# A nanobody against a bacterial FAD-binding protein

A tyrosine on a loop of the target met the starting nanobody's framework, CDR2 and CDR3 all at once, offering a ring for packing and a hydroxyl for hydrogen bonding. The target was a bacterial FAD-binding PCMH-type domain-containing protein, possibly represented here by a single domain. All structures and binding outcomes below were computed, not measured.

Target sequence: MKPAVFDYLAGDSLADAKAALSAGVKPMAGNQSLGPMLNLRLARPGRLVDIAMLPELRAVAETATGLRLGAAITHAEIEDGEAPDPTGGWLREAAAGIAYRAVRNRGTLGGSLAHADPAADWAIVMTGLNATAIIDGPAGRREIAMADFITGPFATALGEGDLLVAIEVPKPGPDARWGYWKFCRQIGEFAKASATVLVDPAKHVNRCVLGALGRQPLVLAESQAVIEGRLSPRDAVAQALPGWPPEALALHATALERALAQANGE

Starting nanobody: QVKLEESGGGLVQAGGSLRLSCAASGSINSNFGIGWFRQAPGKEREFVADISLFDGSTYYADSVKGRFTIYRDNYKNTVYLQMNSLKPEDTAVYYCNAAHILSGRQYWGQGTQVTVSS

The predicted pose of the binder on its target:
């Protein structure tokens, strides 16, 4: 009689998950293959570590500077308000726009970000919020700005043995404003074009981000000029995306216009 | 790229049964949920049911719980929707959907008509 093909390392802590990764046990999470979904379940040939139930990866905590969301928090948990949301509902609304409810019940914040699909919602949203990825790896824990975490289509700063453990979202100032707009063929589908706008006067933040570009989200160098009305969204997008087809430029410019209108309460 | 082919639609009397099939091909894998939506004339498309290709977990819309059962073939990427105790309100075009759980990316079939006569 053959023994079971898989041994569960029922990781009781993050330390157990890290030790398994250092011993060559690969992550496996939910419906994940062994590749880029490094943050829900660990696997190697014949061994699995289920990280989706680790308390540290499911934690939601206020910090001095913002909100720390464990990487295994589901889209549905954010949508349902099971965590405090210092953004006044922006995270809930972004989560509600992901696919459909059964997907949101299964998918996680960390899984989406580690997968790094260019058109996915969390990549542009967390880049727009200037969030921080919390990574725990063989050399210890490190923090990387979201704009540097996603390095290309389906590519991140995660290396061998690294685990994305949390995302930290900065607490907005009292007069912060934001918008997020995406164009999809059907409700819940991936964006053909997307944009975020964050204005935080207390922190001197003026931030416009374009998404669904077939690459990592693009923070506009002229964000302040756009927000202040000195540069039109159409011209800003044309400058940021030289050589793009006119129809794609128009769609991205409209997404930025809509995100800007939302940030202005319009 | 994922391709979905529905079959099994048709005309059935109220109280009857029908089984829909969705054959998935292409870059489908265990990261997907496969399921069904439906759209009646003049109404928005609504979720019916889905099943995870990883662990077989299922979700159902409240309107179909206890009457519809979604399941998959262990040897194929084919998902079935067994529809029992059919009502005229179940009349719609039924669409197969494959959704990538990590990214939320979705793929749709062409649809198959189900008509429940009273």
């Amino acid at each position: 009689m053959k023994p079971a093909v898989f041994d569960y390392l029922a990781g009781d802590s993050l330390a157990d998950a890290k030790a398994a990764l250092s011993a060559g046990v690969k992550p496996m999470a939910g419906n994940q293959s062994l590749g880029p979904m490094l943050n829900l379940r660990l696997a190697r040939p014949g061994r699995l570590v289920d990280i989706a139930m680790l308390p540290e990866l499911r934690a939601v905590a206020e910090t001095a500077t913002g909100l720390r969301l464990g990487a295994a928090i589901t889209h549905a948990e954010i949508e349902d308000g099971e965590a405090p949301d210092p953004t006044g509902g922006w995270l809930r609304e972004a989560a509600a726009g992901i696919a459909y409810r059964a997907v949101r019940n299964r998918g996680t914040l960390g899984g989406s970000l580690a997968h790094a699909d260019p058109a996915a919602d969390w990549a542009i949203v967390m880049t727009g919020l200037n969030a921080t990825a919390i990574i725990d790896g063989p050399a210890g824990r490190r923090e990387i700005a979201m704009a540097d975490f996603i390095t290309g289509p389906f590519a991140t700063a995660l290396g061998e043995g690294d685990l994305l453990v949390a995302i930290e979202v900065p607490k907005p100032g009292p007069d912060a404003r934001w918008g997020y707009w995406k164009f999809c063929r059907q409700i819940g589908e991936f964006a053909k074009a997307s944009a975020t706008v964050l204005v935080d006067p207390a922190k001197h933040v003026n931030r416009c981000v374009l998404g669904a570009l077939g690459r990592q989200p693009l923070v506009l160098a002229e964000s302040q000029a756009v927000i202040e009305g000195r540069l039109s969204p159409r011209d800003a997008v044309a400058q940021a995306l030289p050589g793009w087809p006119p129809e794609a430029l128009a769609l991205h410019a409209t997404a930025l216009e809509r995100a800007l209108a939302q940030a202005n309460g319009e | 790229q994922v391709k979905l082919e529905e079959s099994g639609g048709g005309l059935v009397q109220a109280g009857g049964s029908l089984r829909l099939s969705c054959a998935a091909s292409g870059s489908i894998n265990s990261n997907f949920g496969i399921g069904w939506f439906r759209q009646a004339p003049g109404k928005e498309r609504e979720f019916v049911a889905d099943i995870s290709l990883f662990d077989g977990s299922t979700y159902y819309a409240d309107s179909v719980k206890g009457r519809f059962t979604i399941y998959r073939d262990n040897y194929k990427n084919t998902v079935y929707l067994q529809m029992n105790s059919l009502k005229p309100e179940d009349t719609a075009v039924y669409y197969c959907n494959a959704a990538h759980i990590l990214s939320g990316r979705q793929y749709w079939g062409q649809g198959t008509q189900v008509t429940v006569s009273s």

Residues are numbered sequentially along each chain, not by an antibody scheme. The tyrosine was target Tyr100, with Arg106 on a nearby helix. Every substitution was in the binder, and each mutant was built on and compared with the best design so far.

## 1. Arg105His

Binder Arg105, in CDR3, formed a salt bridge with target Asp117 and lay against Phe190. With histidine there, predicted binding was much weaker, and no reliable pose emerged. Histidine is shorter and mostly uncharged, so it probably could not replace the ion pair.

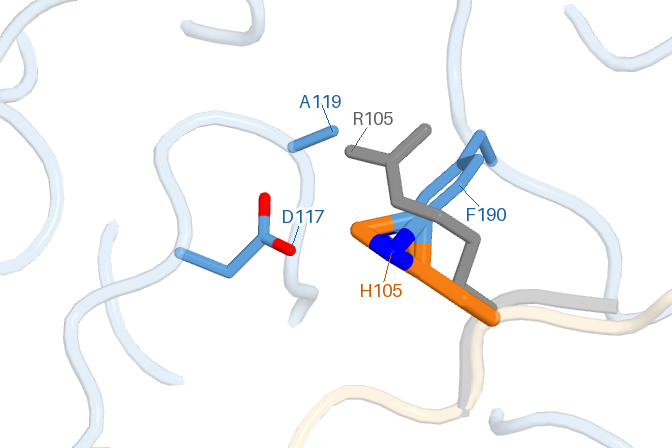
Arg105His near target Asp117, Ala119 and Phe190, with the old side chain gray, the new one orange and target residues blue. Dashes in these pictures mark polar contacts in a single prediction; some don't hold up in repeat predictions, and the text doesn't count them.

## 2. Ser30Thr/Ser57Met/Arg105Ile

Ser30 in CDR1 grazed target Asn31 and Ser33, Ser57 in CDR2 hydrogen-bonded to target Arg106 through backbone and side chain, and Arg105 paired with target Asp117. The predicted effect was strongly negative, leaving the binder's placement uncertain. Methionine lacks serine's hydroxyl and isoleucine lacks arginine's charge; either loss could have contributed.

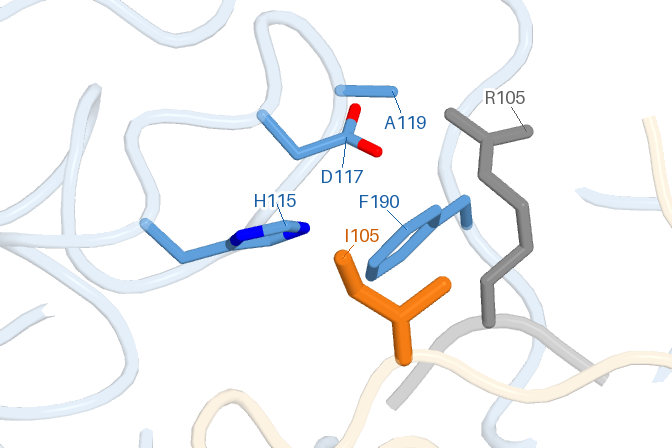
Arg105Ile with target His115, Asp117, Ala119 and Phe190.

## 3. Ile101Val

Ile101 in CDR3 rested on target Val103 and Arg106. Predicted binding was essentially unchanged, and isoleucine stayed. Valine, one carbon smaller, kept the Arg106 contact but lost Val103, which therefore seemed dispensable.

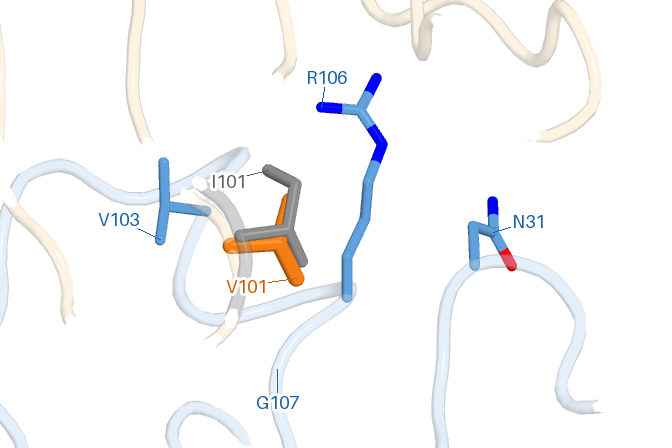
Ile101Val with target Asn31, Val103, Arg106 and Gly107.

## 4. Gly33Pro

Gly33 in CDR1 lay at the edge of contact with target Tyr100 and Arg106. Proline was predicted to weaken binding greatly. It packed against Arg106, but the pose shifted. Despite some new contacts, binder Phe47 and Asp50 lost their packing and hydrogen bond, respectively, with target Tyr100. Proline's rigid ring may have prevented the binder from seating properly around that tyrosine.

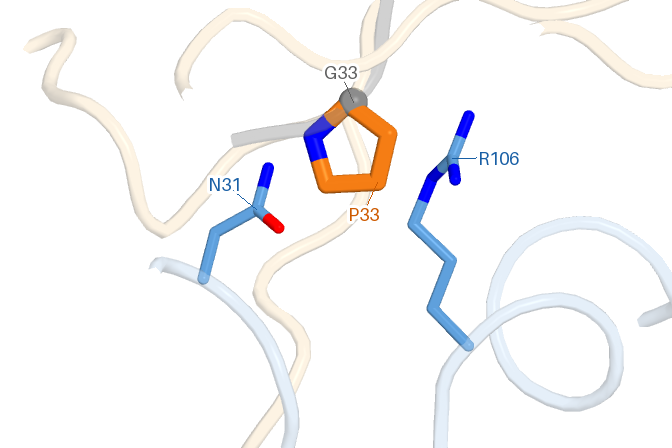
Gly33Pro with target Asn31 and Arg106, the old binder laid onto the new pose.

## 5. Ser30Arg/Gly33Phe/Tyr59Asn

Ser30 and Gly33 made only glancing contacts, whereas Tyr59 in CDR2 covered target Ala102, Asn105 and Arg106. This mutant was a far poorer predicted binder, without a dependable pose. Added bulk in CDR1 or the missing ring at position 59 might have been responsible.

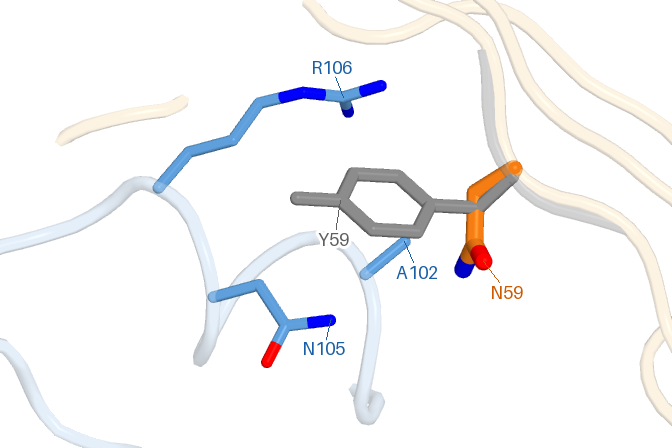
Tyr59Asn with target Ala102, Asn105 and Arg106, the mutant laid onto the earlier design's pose.

## 6. Ser30Asp/Asn31Gly/Phe54Asn

Binder Ser30 and Asn31 both brushed target Ser33, while Phe54 in CDR2 packed against target Met28, Gly30, Asn31 and Arg41. Predicted binding was stronger, and this mutant became the best design so far.

Asp30 and Gly31 only skimmed target Leu34, with Asp30 also near Leu42, and Asn54 had no persistent contact. These contacts did not explain the gain. Smaller side chains at 31 and 54 may have let the loops settle better, but no substitution was tested alone.

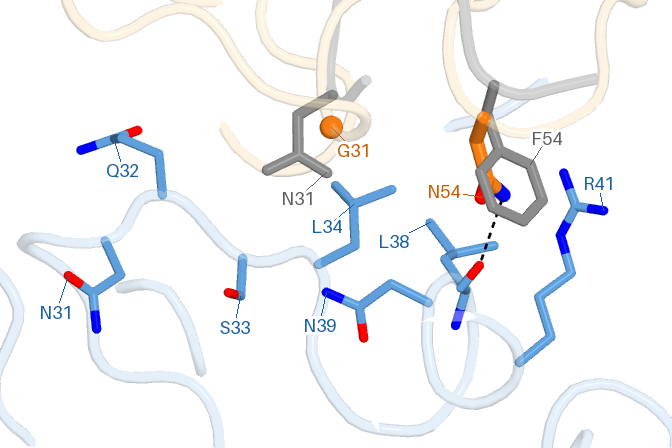
Phe54Asn and Asn31Gly with target Asn31, Gln32, Ser33, Leu34, Leu38, Asn39 and Arg41.

## 7. Ser52Gln/Asn54Arg/Asp55His

Of these CDR2 residues, only Ser52 had a steady contact, against target Arg106. The mutant was expected to be a much weaker binder. Gln52 still touched Arg106, Arg54 grazed target Ser33, and His55 stayed clear. However, binder Ser57 lost a hydrogen bond to Arg106, and Tyr59 came away from target Asn105 and Arg106. Larger side chains and a more positive loop plausibly suited the arginine poorly.

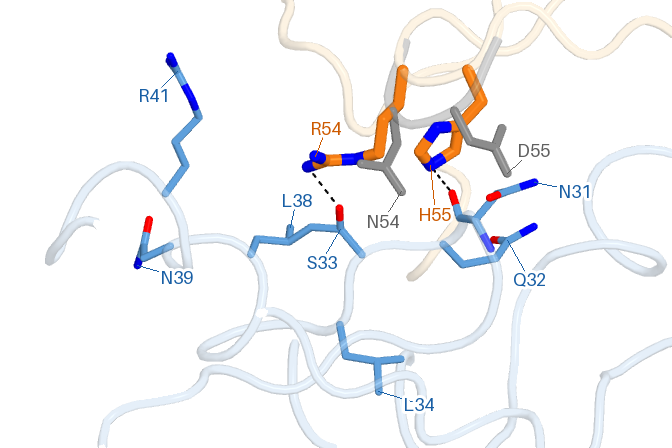
Asn54Arg and Asp55His with target Asn31, Gln32, Ser33, Leu34, Leu38, Asn39 and Arg41.

## 8. Ile51Tyr/Ser57Tyr

Ile51 in CDR2 scarcely reached target Arg106, to which Ser57 was hydrogen-bonded. Together the tyrosines were predicted to weaken binding sharply. Tyr51 made no lasting contact, and Tyr57 merely packed on the arginine. The salt bridge to Arg106 passed from binder Asp50 to Asp55, and Ser52 lost its contact. The new pairing apparently could not compensate for the original polar network.

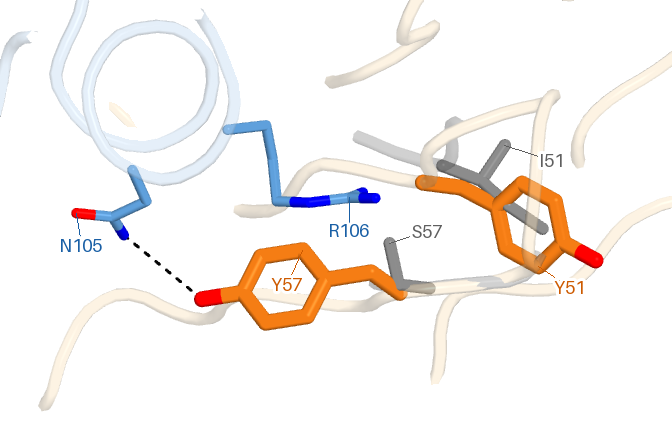
Ser57Tyr and Ile51Tyr with target Asn105 and Arg106.

## 9. Tyr59Asn

Tyr59, spanning target Ala102, Asn105 and Arg106, was now replaced alone. The predicted effect was large and negative, and no trustworthy pose was found. Asparagine probably offered too little surface to cover this stretch of helix, which may also have sufficed to undo mutant 5.

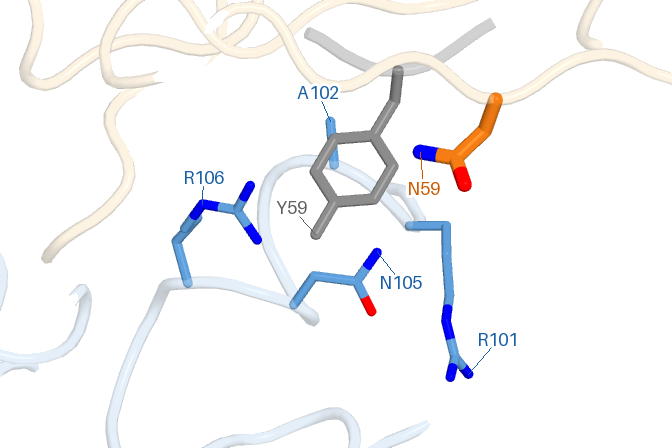
Tyr59Asn with target Arg101, Ala102, Asn105 and Arg106.

## 10. His100Asn

Binder His100, in CDR3, leaned against target His115. Asparagine left predicted binding about the same and was not kept. It made no steady contact, while binder Asn97 regained a hydrogen bond to target Tyr100 seen in the starting design. The contact between the histidines appeared to be expendable.

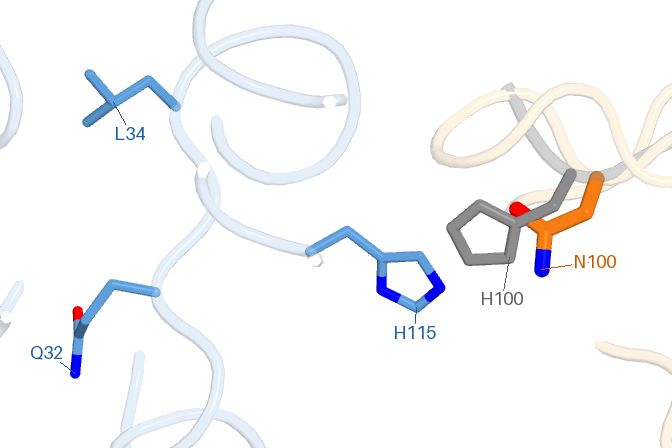
His100Asn with target Gln32, Leu34 and His115.

## 11. Asp30Pro/Ser52Asn/Leu102Ile

Asp30 was peripheral, and Ser52 touched target Arg106. Leu102 in CDR3 packed on target Leu34, Gly111 and His115, and its backbone hydrogen-bonded to Ser112. Predicted binding was far weaker, with no well-defined pose. Proline and β-branched isoleucine both restrict the backbone, and asparagine may have crowded Arg106; their effects could not be separated.

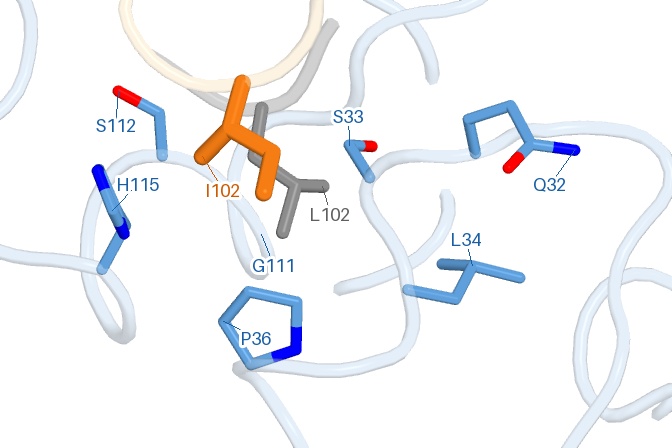
Leu102Ile with target Gln32, Ser33, Leu34, Pro36, Gly111, Ser112 and His115.

## 12. Ser52Asp/Asp55Leu/Ile101Gln

Ser52 and Ile101 both lay against target Arg106, while Asp55 had no regular partner. The result was a much poorer predicted binder that could not be placed with confidence. Aspartate might seem a natural partner for arginine, but binder Asp50 already filled that role. Every mutant that enlarged Ser52 fared badly, hinting at limited room, although each carried other substitutions.

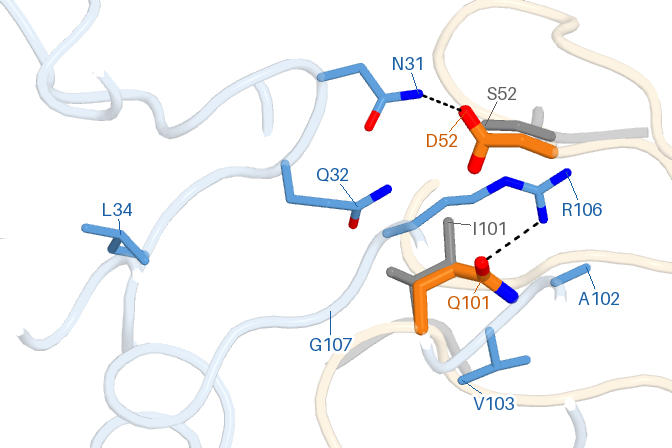
Ile101Gln and Ser52Asp with target Asn31, Gln32, Leu34, Ala102, Val103, Arg106 and Gly107.

## 13. Tyr59Phe

This substitution removed only the hydroxyl from the ring lying over target Ala102, Asn105 and Arg106. It was predicted to weaken binding markedly. Phenylalanine kept Ala102 and Arg106 but lost Asn105. Taken with Tyr59Asn, this suggested that the position needed both the ring and its polar tip.

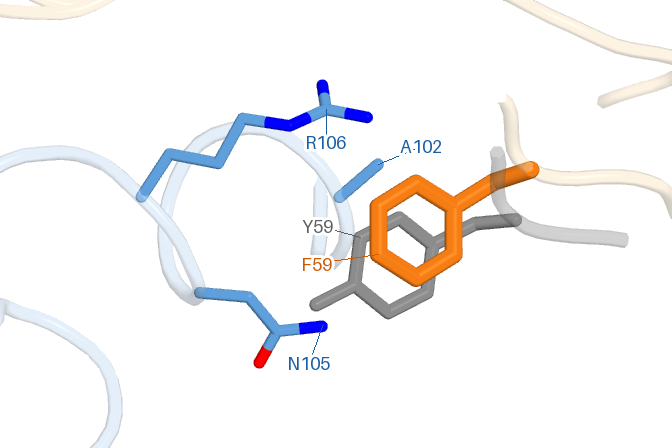
Tyr59Phe with target Ala102, Asn105 and Arg106.

## 14. His100Thr

Binder His100, which packed on target His115, was next exchanged for threonine. The predicted effect was positive, making this the best design so far.

Thr100 itself only grazed target Val103, but its neighbors rearranged. Binder Ile101 gained a backbone-to-backbone hydrogen bond with target Gly107, Ser103 moved from target Asp117 to Ser112, and Leu102 gave up its bond to Ser112. Binder Asn97 again bonded to target Tyr100, as it had without benefit in mutant 10. Since asparagine had been neutral, threonine's branched shape, rather than simple removal of histidine, may have favored a better CDR3 conformation.

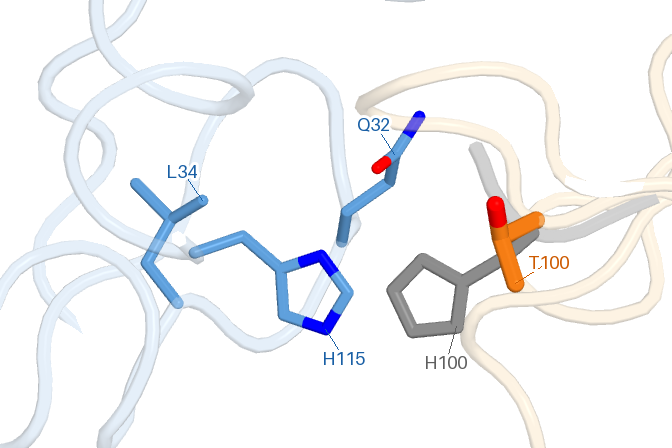
His100Thr with target Gln32, Leu34 and His115.

## 15. Gly33Ala/Leu102Asn

Gly33 now had no steady contact, while Leu102 packed on target Gly111 and hydrogen-bonded through its backbone to His75. This mutant was expected to be a stronger binder and was carried forward.

Asn102 preserved both contacts, and Ala33 lightly touched target Tyr100 and Arg106. Binder Asp50 gained packing on Tyr100 and Ser103 a hydrogen bond to target His115, although the bonds from binder Asn97 and Ile101 disappeared. Alanine may have filled a small space without proline's constraint, or asparagine may have suited the polar surroundings; neither was isolated.

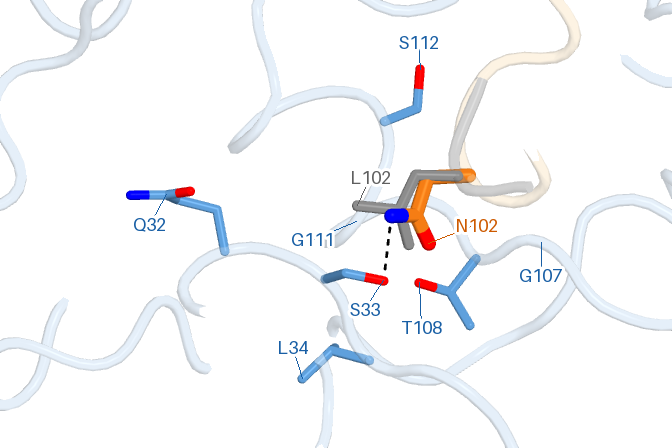
Leu102Asn with target Gln32, Ser33, Leu34, Gly107, Thr108, Gly111 and Ser112.

## 16. Asp55Gln

Asp55 in CDR2 had no consistent contact with the target. Glutamine made no appreciable difference to predicted binding, so aspartate remained. The longer side chain reached target Asn31, but this peripheral contact seemed to add little.

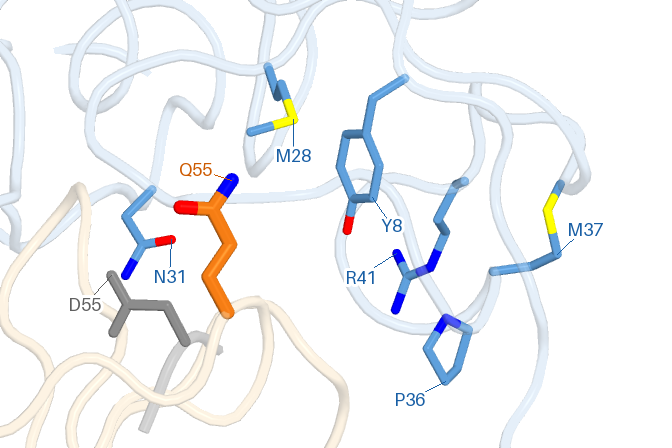
Asp55Gln with target Tyr8, Met28, Asn31, Pro36, Met37 and Arg41.

## What the target wants from a binder

The best design overall was mutant 15, combining Ser30Asp/Asn31Gly/Gly33Ala/Phe54Asn/His100Thr/Leu102Asn. Its predicted binding was far stronger than the starting design's, and its interface was modelled with confidence.

Final nanobody: QVKLEESGGGLVQAGGSLRLSCAASGSINDGFAIGWFRQAPGKEREFVADISLNDGSTYYADSVKGRFTIYRDNYKNTVYLQMNSLKPEDTAVYYCNAATINSGRQYWGQGTQVTVSS

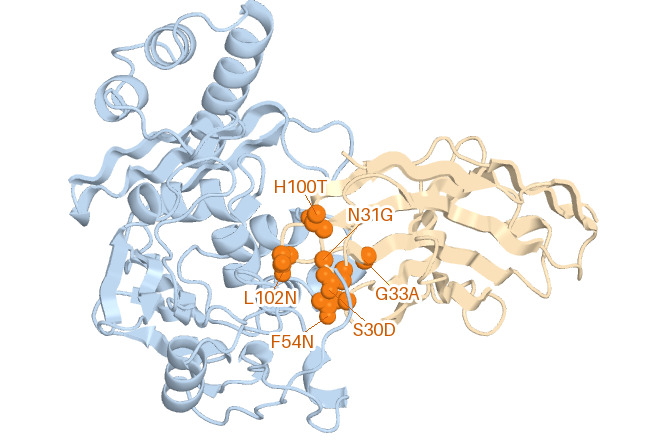
The whole final complex, with the target pale blue, the binder pale orange and side chains that differ from the start as orange spheres.

The predictions favored a binder that enclosed target Tyr100 and Arg106. Binder Phe37, Phe47, Ala99 and Gln106 packed around the tyrosine, while acidic Asp50 hydrogen-bonded to it and formed a salt bridge with the arginine. Small serines at 52 and 57 and isoleucine or valine at 101 suited the space around Arg106, and position 59 called for tyrosine.

On the other flank, the predictions favored arginine at binder position 105, against target Asp117 and Phe190. Hydrogen bonds ran from binder Asn102, Ser103, Gln106 and Trp108 to target His75, His115, Gly188 and Glu189, respectively. Threonine was preferred at binder position 100, whereas the changes at 30, 31, 33, 54 and 102 were supported only in combination.

The predictions argued against proline at 33, against replacing binder Tyr59 or Arg105 and, less certainly, against bulkier residues at 52 and 57. Extra contact at the rim was no guarantee of stronger predicted binding, and the gains all came with the core around target Tyr100 and Arg106 preserved.